Scientist: The target is a PBP GOBP domain containing protein from Asbolus verrucosus.

Target sequence: MKYLGFTLLVIAFAAEILTANGSQPTKEETCATEAGVEQEKVKGFEKGEFYEDSKLKDYVFCLSKKIGFQNDAGDFRNDFLHLISSIGGQKGKAFLSKCAVKKDTPRETAYQFFKCFYNNKLQEQETSSSG

Starting nanobody, numbered sequentially along the chain: QVQLVESGGGLVQAGGSLKVSCAASGRTSSIILMAWFRQAPGKEREFVSGINRFGDTDYADSVKGRFTISRDNTKNTVSLQMDSLKPEDTAVYYCAAAVADEYGNFRPLRGLYWGQGTQVTVSS

Modelled complex:
């Protein structure tokens, strides 16, 4: 039972989040565990600190799939693109043209999209108001 | 934080109608879009319809003319009226909300919330 305590500690972190959202780990916890990414890198990414770290990119790609941005092959999903256009109207379409650009790998595509998303700020847009 | 609860799913004959509803609670003043998605067994989730805070609507091609999305701003409720239902409309229907942060920006990794889903089954 030497490693049971470490397993329970990881589960304990998940349990705190599960208590807030039910009995299952969040997508963030699942993807962080799967990618093996350091939490410092994840927190930095949330604040606009974009480290060139392969584990961070794997984390972002994992989340990308769970929120429906990409499929396993890294293709952009039309349902997610509709959601962005619905939020931003004309600015949303321009935003997608700038940020939804396929890169060499699915994880690079995900990483660069959310970096671009963070840097370009998408806000709600009234589609019927021109002025 | 936002919570979403769907209701109104059930069994209906092909050609029939059904209305599903989604009630939002929590920080609802920050919701900028509410949308319906659906997922049939063994298939990828797909966008069905959405409505933004200004009342602009959007529909997937497969449901245009048959489904109508509407919003009650005072109750933070979005409904999907589904007419002329077909067996291929059989799916779990999920409500989603896009929530802006304190600066009015949408951040999809953090600002997208989902309900638990409601089953819609259309029999032939």
């Amino acid at each position: 039972m030497k490693y049971l305590g470490f397993t329970l500690l990881v589960i304990a972190f998940a349990a705190e989040i599960l208590t807030a959202n039910g009995s299952q780990p969040t997508k963030e916890e699942t993807c962080a565990t799967e990618a093996g990414v350091e939490q410092e890198k994840v927190k930095g990414f949330e604040k606009g600190e974009f480290y060139e770290d392969s584990k961070l990119k794997d984390y972002v790609f994992c989340l990308s799939k769970k929120i429906g941005f990409q499929n396993d092959a890294g293709d952009f999903r039309n349902d997610f693109l509709h959601l962005i256009s619905s939020i931003g109207g004309q600015k949303g379409k321009a935003f997608l043209s700038k940020c939804a650009v396929k890169k060499d790998t699915p994880r690079e595509t995900a990483y660069q999209f959310f970096k671009c998303f963070y840097n370009n700020k998408l806000q709600e847009q009234e589609t019927s108001s021109s002025g | 934080q936002v919570q979403l609860v769907e209701s109104g799913g059930g069994l209906v004959q092909a050609g029939g109608s059904l209305k599903v509803s989604c009630a939002a609670s929590g920080r609802t003043s920050s919701i900028i879009l509410m949308a319906w998605f659906r997922q049939a067994p063994g298939k990828e989730r797909e966008f069905v319809s959405g409505i933004n805070r200004f009342g602009d609507t959007d529909y997937a091609d497969s449901v245009k003319g048959r489904f109508t999305i509407s919003r009650d701003n005072t109750k933070n409720t979005v409904s999907l009226q589904m007419d002329s239902l077909k067996p291929e409309d059989t799916a779990v229907y999920y409500c989603a909300a896009a929530v802006a942060d304190e600066y009015g920006n949408f951040r999809p990794l953090r600002g997208l919330y989902w309900g638990q889903g409601t089953q819609v089954t259309v029999s032939s």

Colleague: All structures and binding effects here are computed predictions, not laboratory measurements.

Scientist: Is the interaction likely to be reinforced by changing the binder's Leu33 to Val, Asn52 to Val and Pro108 to Lys together?

Colleague: No, it is likely undermined severely, and no reliable pose emerges. In the starting binder, Leu33 in CDR1 rests on the target's Leu83, Ser86 and Ile87, while Asn52 in CDR2 makes little contact. Pro108 in CDR3 sits against the target's Phe80, Phe114 and Phe117. A charged lysine may suit that aromatic pocket poorly, but no replacement is isolated.

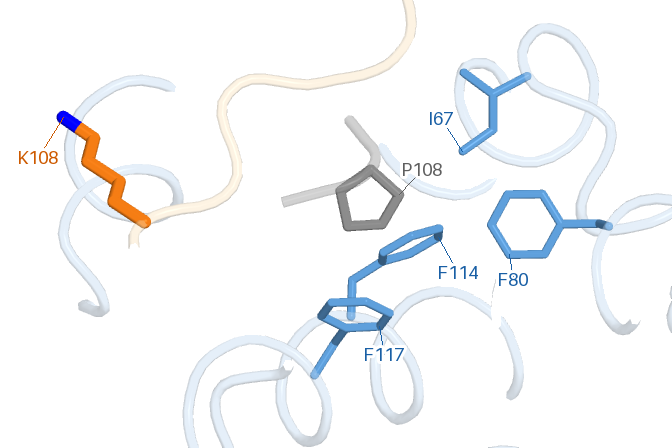
Pro108 to Lys, laid onto the earlier pose near target Ile67, Phe80, Phe114 and Phe117, with the old side chain gray, the new one orange and target residues blue. Dashes in these pictures mark polar contacts in a single prediction; the text counts only contacts that most of the models share.

Scientist: If we change Phe54 to Tyr in CDR2, would binding suffer?

Colleague: No, it is predicted to hold about steady, so the start remains the working design. Phe54 lies along the target's Glu124, Gln125 and Glu126, whereas tyrosine finds no lasting contact. A new salt bridge from binder Arg110 to target Glu46 may compensate.

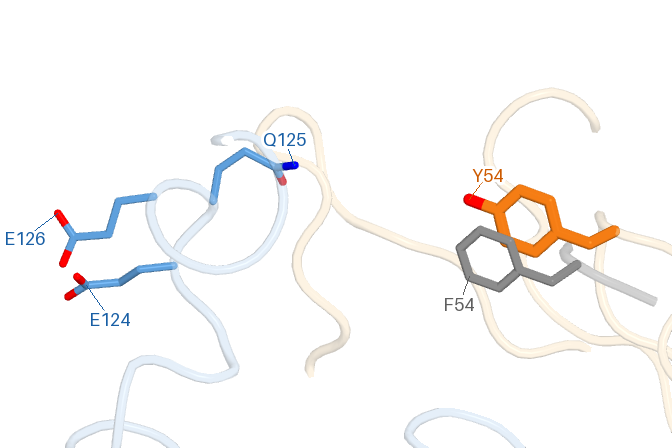
Phe54 to Tyr, with target Glu124, Gln125 and Glu126.

Scientist: What consequence does Ile32 to Lys, in CDR1, have?

Colleague: Predicted binding becomes weaker. Ile32 touches the target's Ile87 and Glu124, and lysine holds neither, despite a charge that could pair with the glutamate. Compact nonpolar packing seems more useful here.

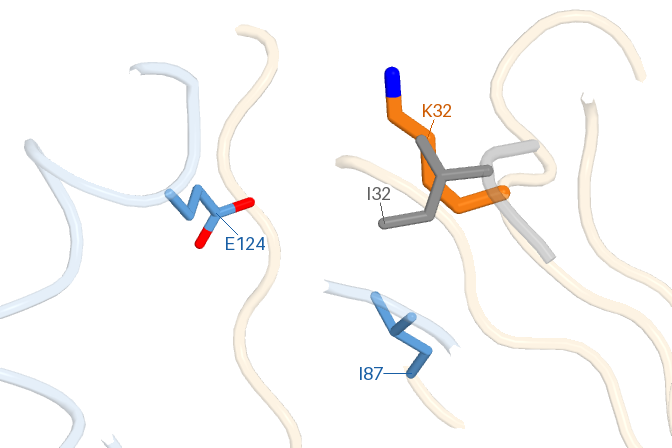
Ile32 to Lys, with target Ile87 and Glu124.

Scientist: Briefly: Phe54 to His, and binding?

Colleague: It improves in the prediction, and this variant becomes the working design. Where phenylalanine only packs, histidine hydrogen-bonds to the target's Glu124 and the backbone of Gln125, and leans on Thr127. A smaller ring with polar nitrogens plausibly suits this polar loop better than phenylalanine or tyrosine.

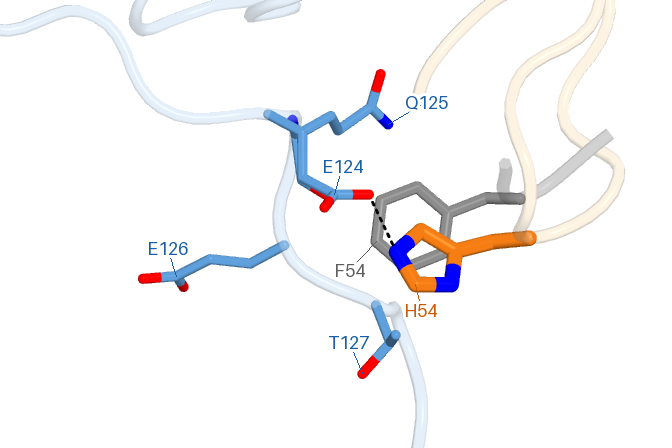
Phe54 to His, with target Glu124, Gln125, Glu126 and Thr127.

Scientist: Does Gly104 to Tyr, in CDR3, give better affinity than the working design has?

Colleague: No, predicted affinity is far poorer, with no dependable pose. Gly104 only grazes the target's Leu122, Gln123 and Glu124. A bulky ring may not fit, or the binder's loop may need glycine's backbone freedom.

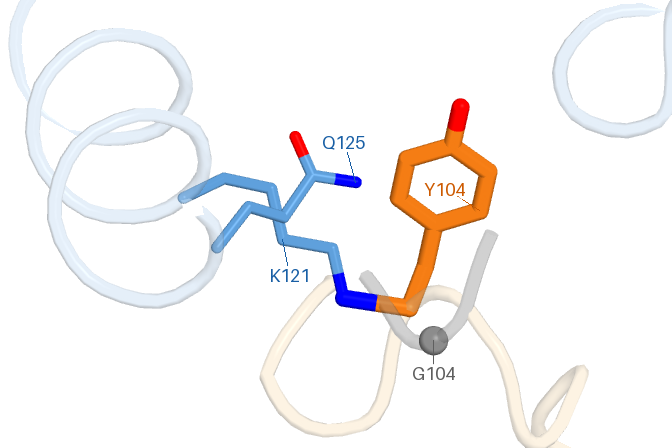
Gly104 to Tyr, with target Lys121 and Gln125.

Scientist: Does Gly104 to His leave affinity intact?

Colleague: No, predicted affinity drops. His104 forms a backbone-to-backbone hydrogen bond with the target's Glu124, but the binder's His54 loses its bond to that residue, and binder Leu109 loses its backbone bond to target Lys27. Both rings fare worse than glycine, which suggests this position should stay small.

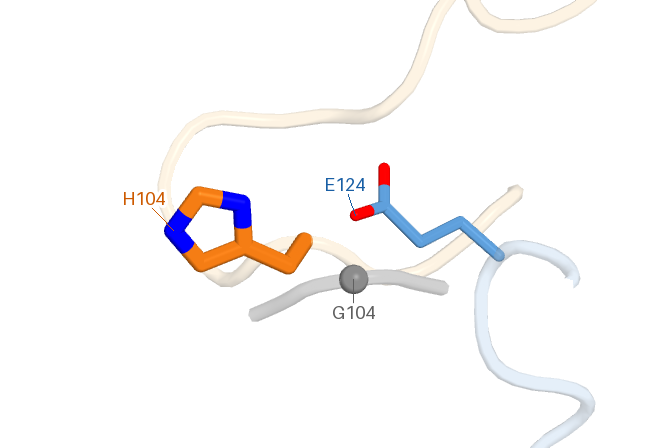
Gly104 to His, with target Glu124.

Scientist: Is the interaction likely to be reinforced by Leu109 to Gly, in CDR3?

Colleague: No, it is likely undermined. Leu109 packs against the target's Leu63 and Phe114, and its backbone hydrogen-bonds to Lys27. Glycine merely brushes the target's Lys27 and Ile67, and the pose moves. Removing the side chain probably leaves a hydrophobic space unfilled.

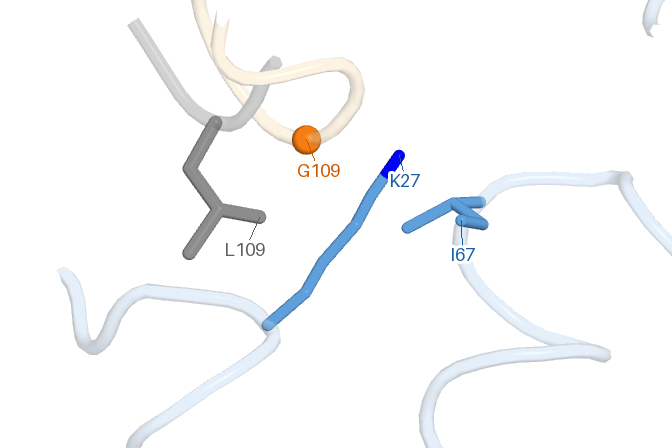
Leu109 to Gly, with the old binder laid onto the new pose near target Lys27 and Ile67.

Scientist: With Asn52 to Asp, would binding suffer?

Colleague: Yes, it is predicted to suffer. Asn52 lightly touches the target's Gln125, while aspartate has no stable partner. The binder shifts, its His54 and Asp58 losing hydrogen bonds to target Glu124 and Ser86, respectively. Extra negative charge may be unwelcome near the target's glutamate-bearing loop.

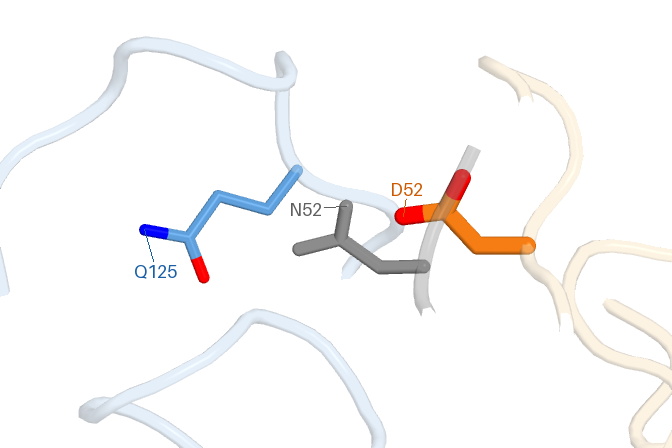
Asn52 to Asp, with target Gln125.

Scientist: What does Asp56 to Ser, also in CDR2, do to binding?

Colleague: Predicted binding becomes stronger, and this is the new working design. The contacts don't explain it well: both residues just skim the target's Gln125, and although binder Phe47 gains contact with target Ser86, binder His54 loses its hydrogen bonds. Shedding negative charge near the acidic loop may help.

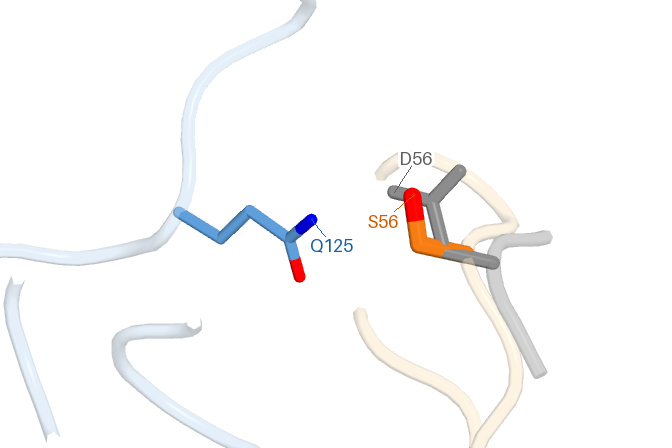
Asp56 to Ser, with target Gln125.

Scientist: In short: Leu33 to Tyr, and binding?

Colleague: It impairs predicted binding. Tyrosine covers the same target residues as leucine, Leu83, Ser86 and Ile87, without hydrogen-bonding to them. The binder's Phe47 leaves target Ser86, but other contacts form, so the cause is unclear.

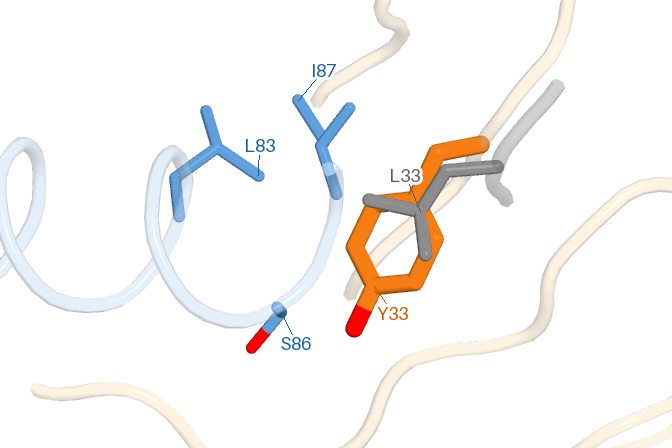
Leu33 to Tyr, with target Leu83, Ser86 and Ile87.

Scientist: Does Leu33 to His give better affinity than the working design has?

Colleague: No, predicted affinity is about equal, so leucine stays. Histidine keeps contact with the target's Ser86 and Ile87 and hydrogen-bonds to Ser86, but gives up Leu83. The polar gain may roughly cancel the lost hydrophobic packing.

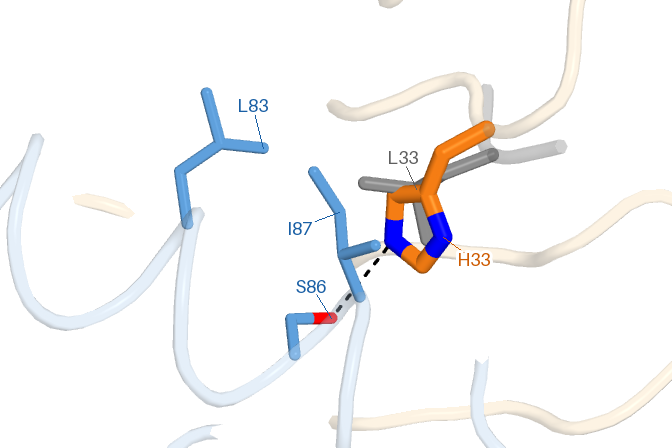
Leu33 to His, with target Leu83, Ser86 and Ile87.

Scientist: Do Arg53 to Lys, Leu109 to Phe and Leu112 to Arg together leave affinity intact?

Colleague: No, predicted affinity drops sharply, and the pose cannot be placed with confidence. In the working design, CDR2's Arg53 forms a salt bridge with target Glu124, Leu109 lies against target Leu63 and Phe114, and CDR3's Leu112 rests on target Leu83. Putting a charge against that leucine could be costly, though any of the replacements may contribute.

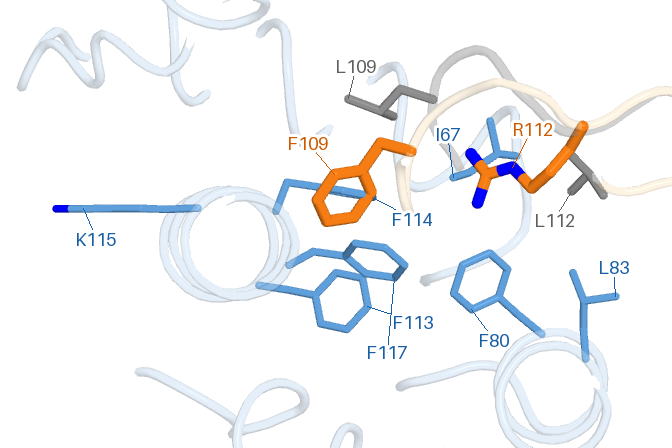
Leu109 to Phe and Leu112 to Arg, laid onto the earlier pose near target Ile67, Phe80, Leu83, Phe114 and Phe117.

Scientist: Are Ser56 to Gln, Ala98 to Val and Leu109 to Phe likely to reinforce the interaction?

Colleague: No, they likely undermine it. Gln56, like serine, scarcely reaches the target's Gln125. Val98 in CDR3 adds target Leu83 to alanine's contact with Ile87, and Phe109 adds target Ile67 and a backbone bond to Lys27. Meanwhile, binder Leu33 comes off target Leu83. The larger side chains may crowd the interface, but their effects cannot be separated.

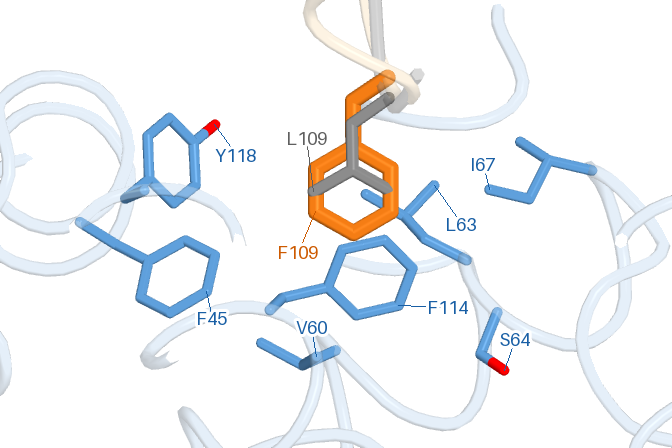
Leu109 to Phe, with target Phe45, Leu63, Ile67, Phe114 and Tyr118.

Scientist: If we combine Ala98 to Leu, Phe106 to Leu and Arg107 to Lys, all in CDR3, would binding suffer?

Colleague: Yes, it is expected to suffer greatly, and the pose changes. Leu98 still touches the target's Ile87, and Leu106 keeps phenylalanine's partners, Ile87 and Phe117, while adding Leu122. Lys107 loses arginine's hydrogen bond to the backbone of target Glu46 and only brushes Phe117. That loss may matter, but it is not isolated.

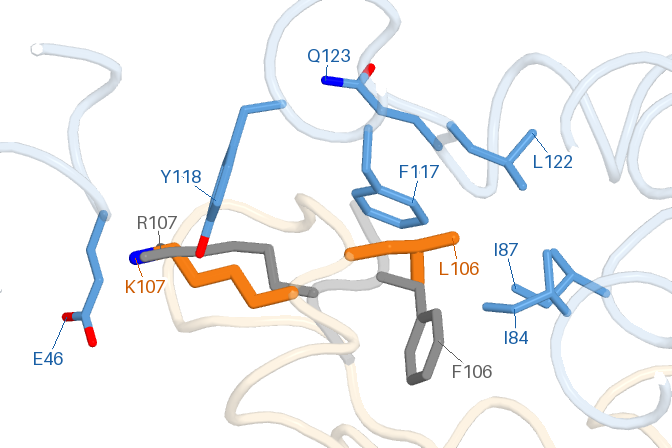
Phe106 to Leu and Arg107 to Lys, with target Glu46, Ile87, Phe117, Tyr118 and Leu122.

Scientist: What consequence does Phe106 to Leu have alone?

Colleague: Predicted binding becomes weaker, though less so than with all three. Leucine still meets the target's Ile87 and Phe117 and adds a backbone bond with Leu122, but the binder repositions and its Pro108 leaves target Phe80. The broad ring may help seat CDR3 against the target's hydrophobic helices.

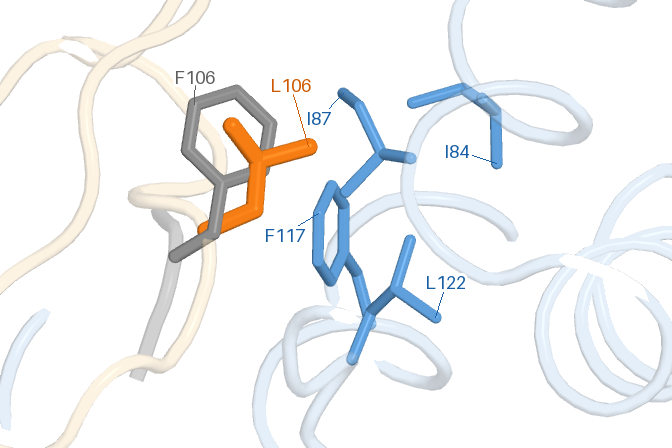
Phe106 to Leu, with target Ile84, Ile87, Phe117 and Leu122.

Scientist: Briefly: Leu33 to Tyr, Ala35 to Gly and Leu109 to Val, and binding?

Colleague: They improve predicted binding and all enter the working design. Tyr33 keeps leucine's packing and now hydrogen-bonds to the target's Ser86. Position 35 in CDR1 has no lasting target contact before or after. Val109 retains target Leu63 and Phe114, adding Glu28, Ile67 and a backbone bond to Lys27, while binder Arg110 switches its salt bridge from target Glu46 to Glu28. Since Tyr33 alone fares worse, Gly35 might make room for it, or Val109 might supply the gain. The credit belongs to the set.

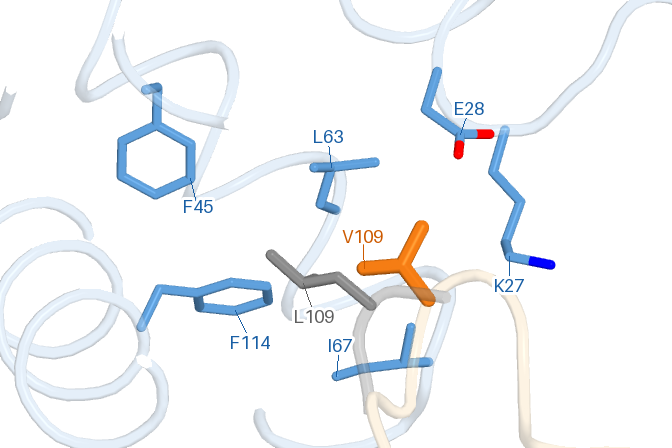
Leu109 to Val, with target Lys27, Glu28, Phe45, Leu63, Ile67 and Phe114.

Scientist: Does Phe106 to Leu give better affinity than this working design has?

Colleague: No, predicted affinity is poorer. Leucine trades phenylalanine's contact with target Ile87 for Phe117 and Leu122. The binder's Pro108 again leaves target Phe80, and both it and Val109 lose target Ile67. This supports the idea that the ring positions its CDR3 neighbors.

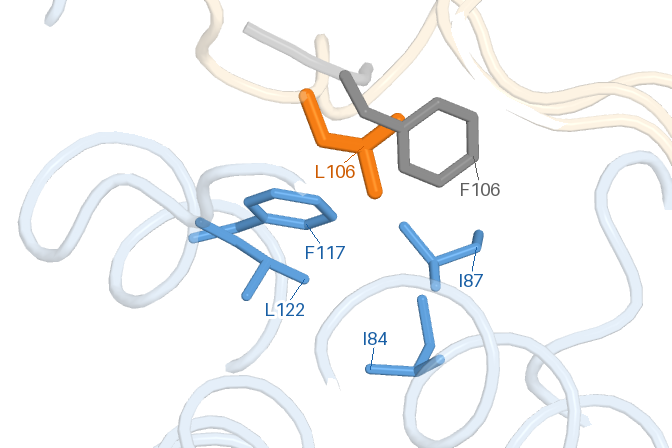
Phe106 to Leu, with target Ile84, Ile87, Phe117 and Leu122.

Scientist: Does Ala98 to Val leave affinity intact?

Colleague: No, predicted affinity drops. Valine touches the target's Ile87 as alanine does, but the pose shifts, and the binder's Tyr33 and Phe47 both lose target Ser86. The branched side chain probably needs more room than is available.

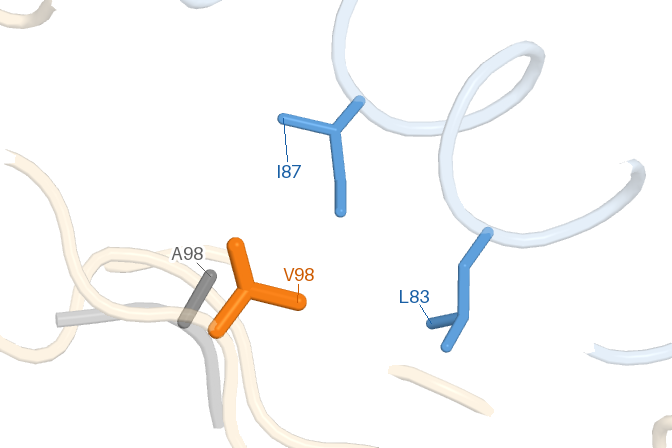
Ala98 to Val, with target Leu83 and Ile87.

Scientist: Which design is best overall?

Colleague: The one carrying Leu33 to Tyr, Ala35 to Gly, Phe54 to His, Asp56 to Ser and Leu109 to Val. It has a confidently modelled interface and is predicted to bind far better than the start.

Final sequence: QVQLVESGGGLVQAGGSLKVSCAASGRTSSIIYMGWFRQAPGKEREFVSGINRHGSTDYADSVKGRFTISRDNTKNTVSLQMDSLKPEDTAVYYCAAAVADEYGNFRPVRGLYWGQGTQVTVSS

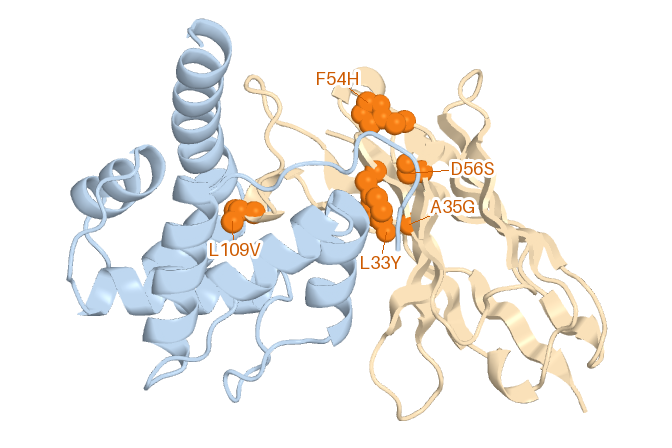
The whole final complex, with the target pale blue, the binder pale orange and side chains that differ from the start as orange spheres.

Scientist: What does this target want from a binder?

Colleague: The predictions favor a hydrophobic CDR3 fitted against the target's helices: an aromatic Phe106 on Ile87, Pro108 against Ile67, Phe80 and Phe117, a compact aliphatic residue at 109 against Leu63 and Phe114, and Leu112 on Leu83. The binder's framework residues Phe37 and Phe47 extend this packing. Tyrosine at binder position 33 covers the target's Leu83, Ser86 and Ile87, but is favored only in the company of Gly35 and Val109.

Around that core, they favor polar residues facing the target's acidic patches: Arg53 paired with Glu124, His54 beside Glu126, and Arg110 paired with Glu28. Binder positions 98 and 104 do best small, as alanine and glycine. The predictions argue against aspartate at 52 or 56, lysine at 32, leucine at 106 and glycine at 109. Positive charges at 108 or 112 also look risky, though that evidence comes only from combined replacements.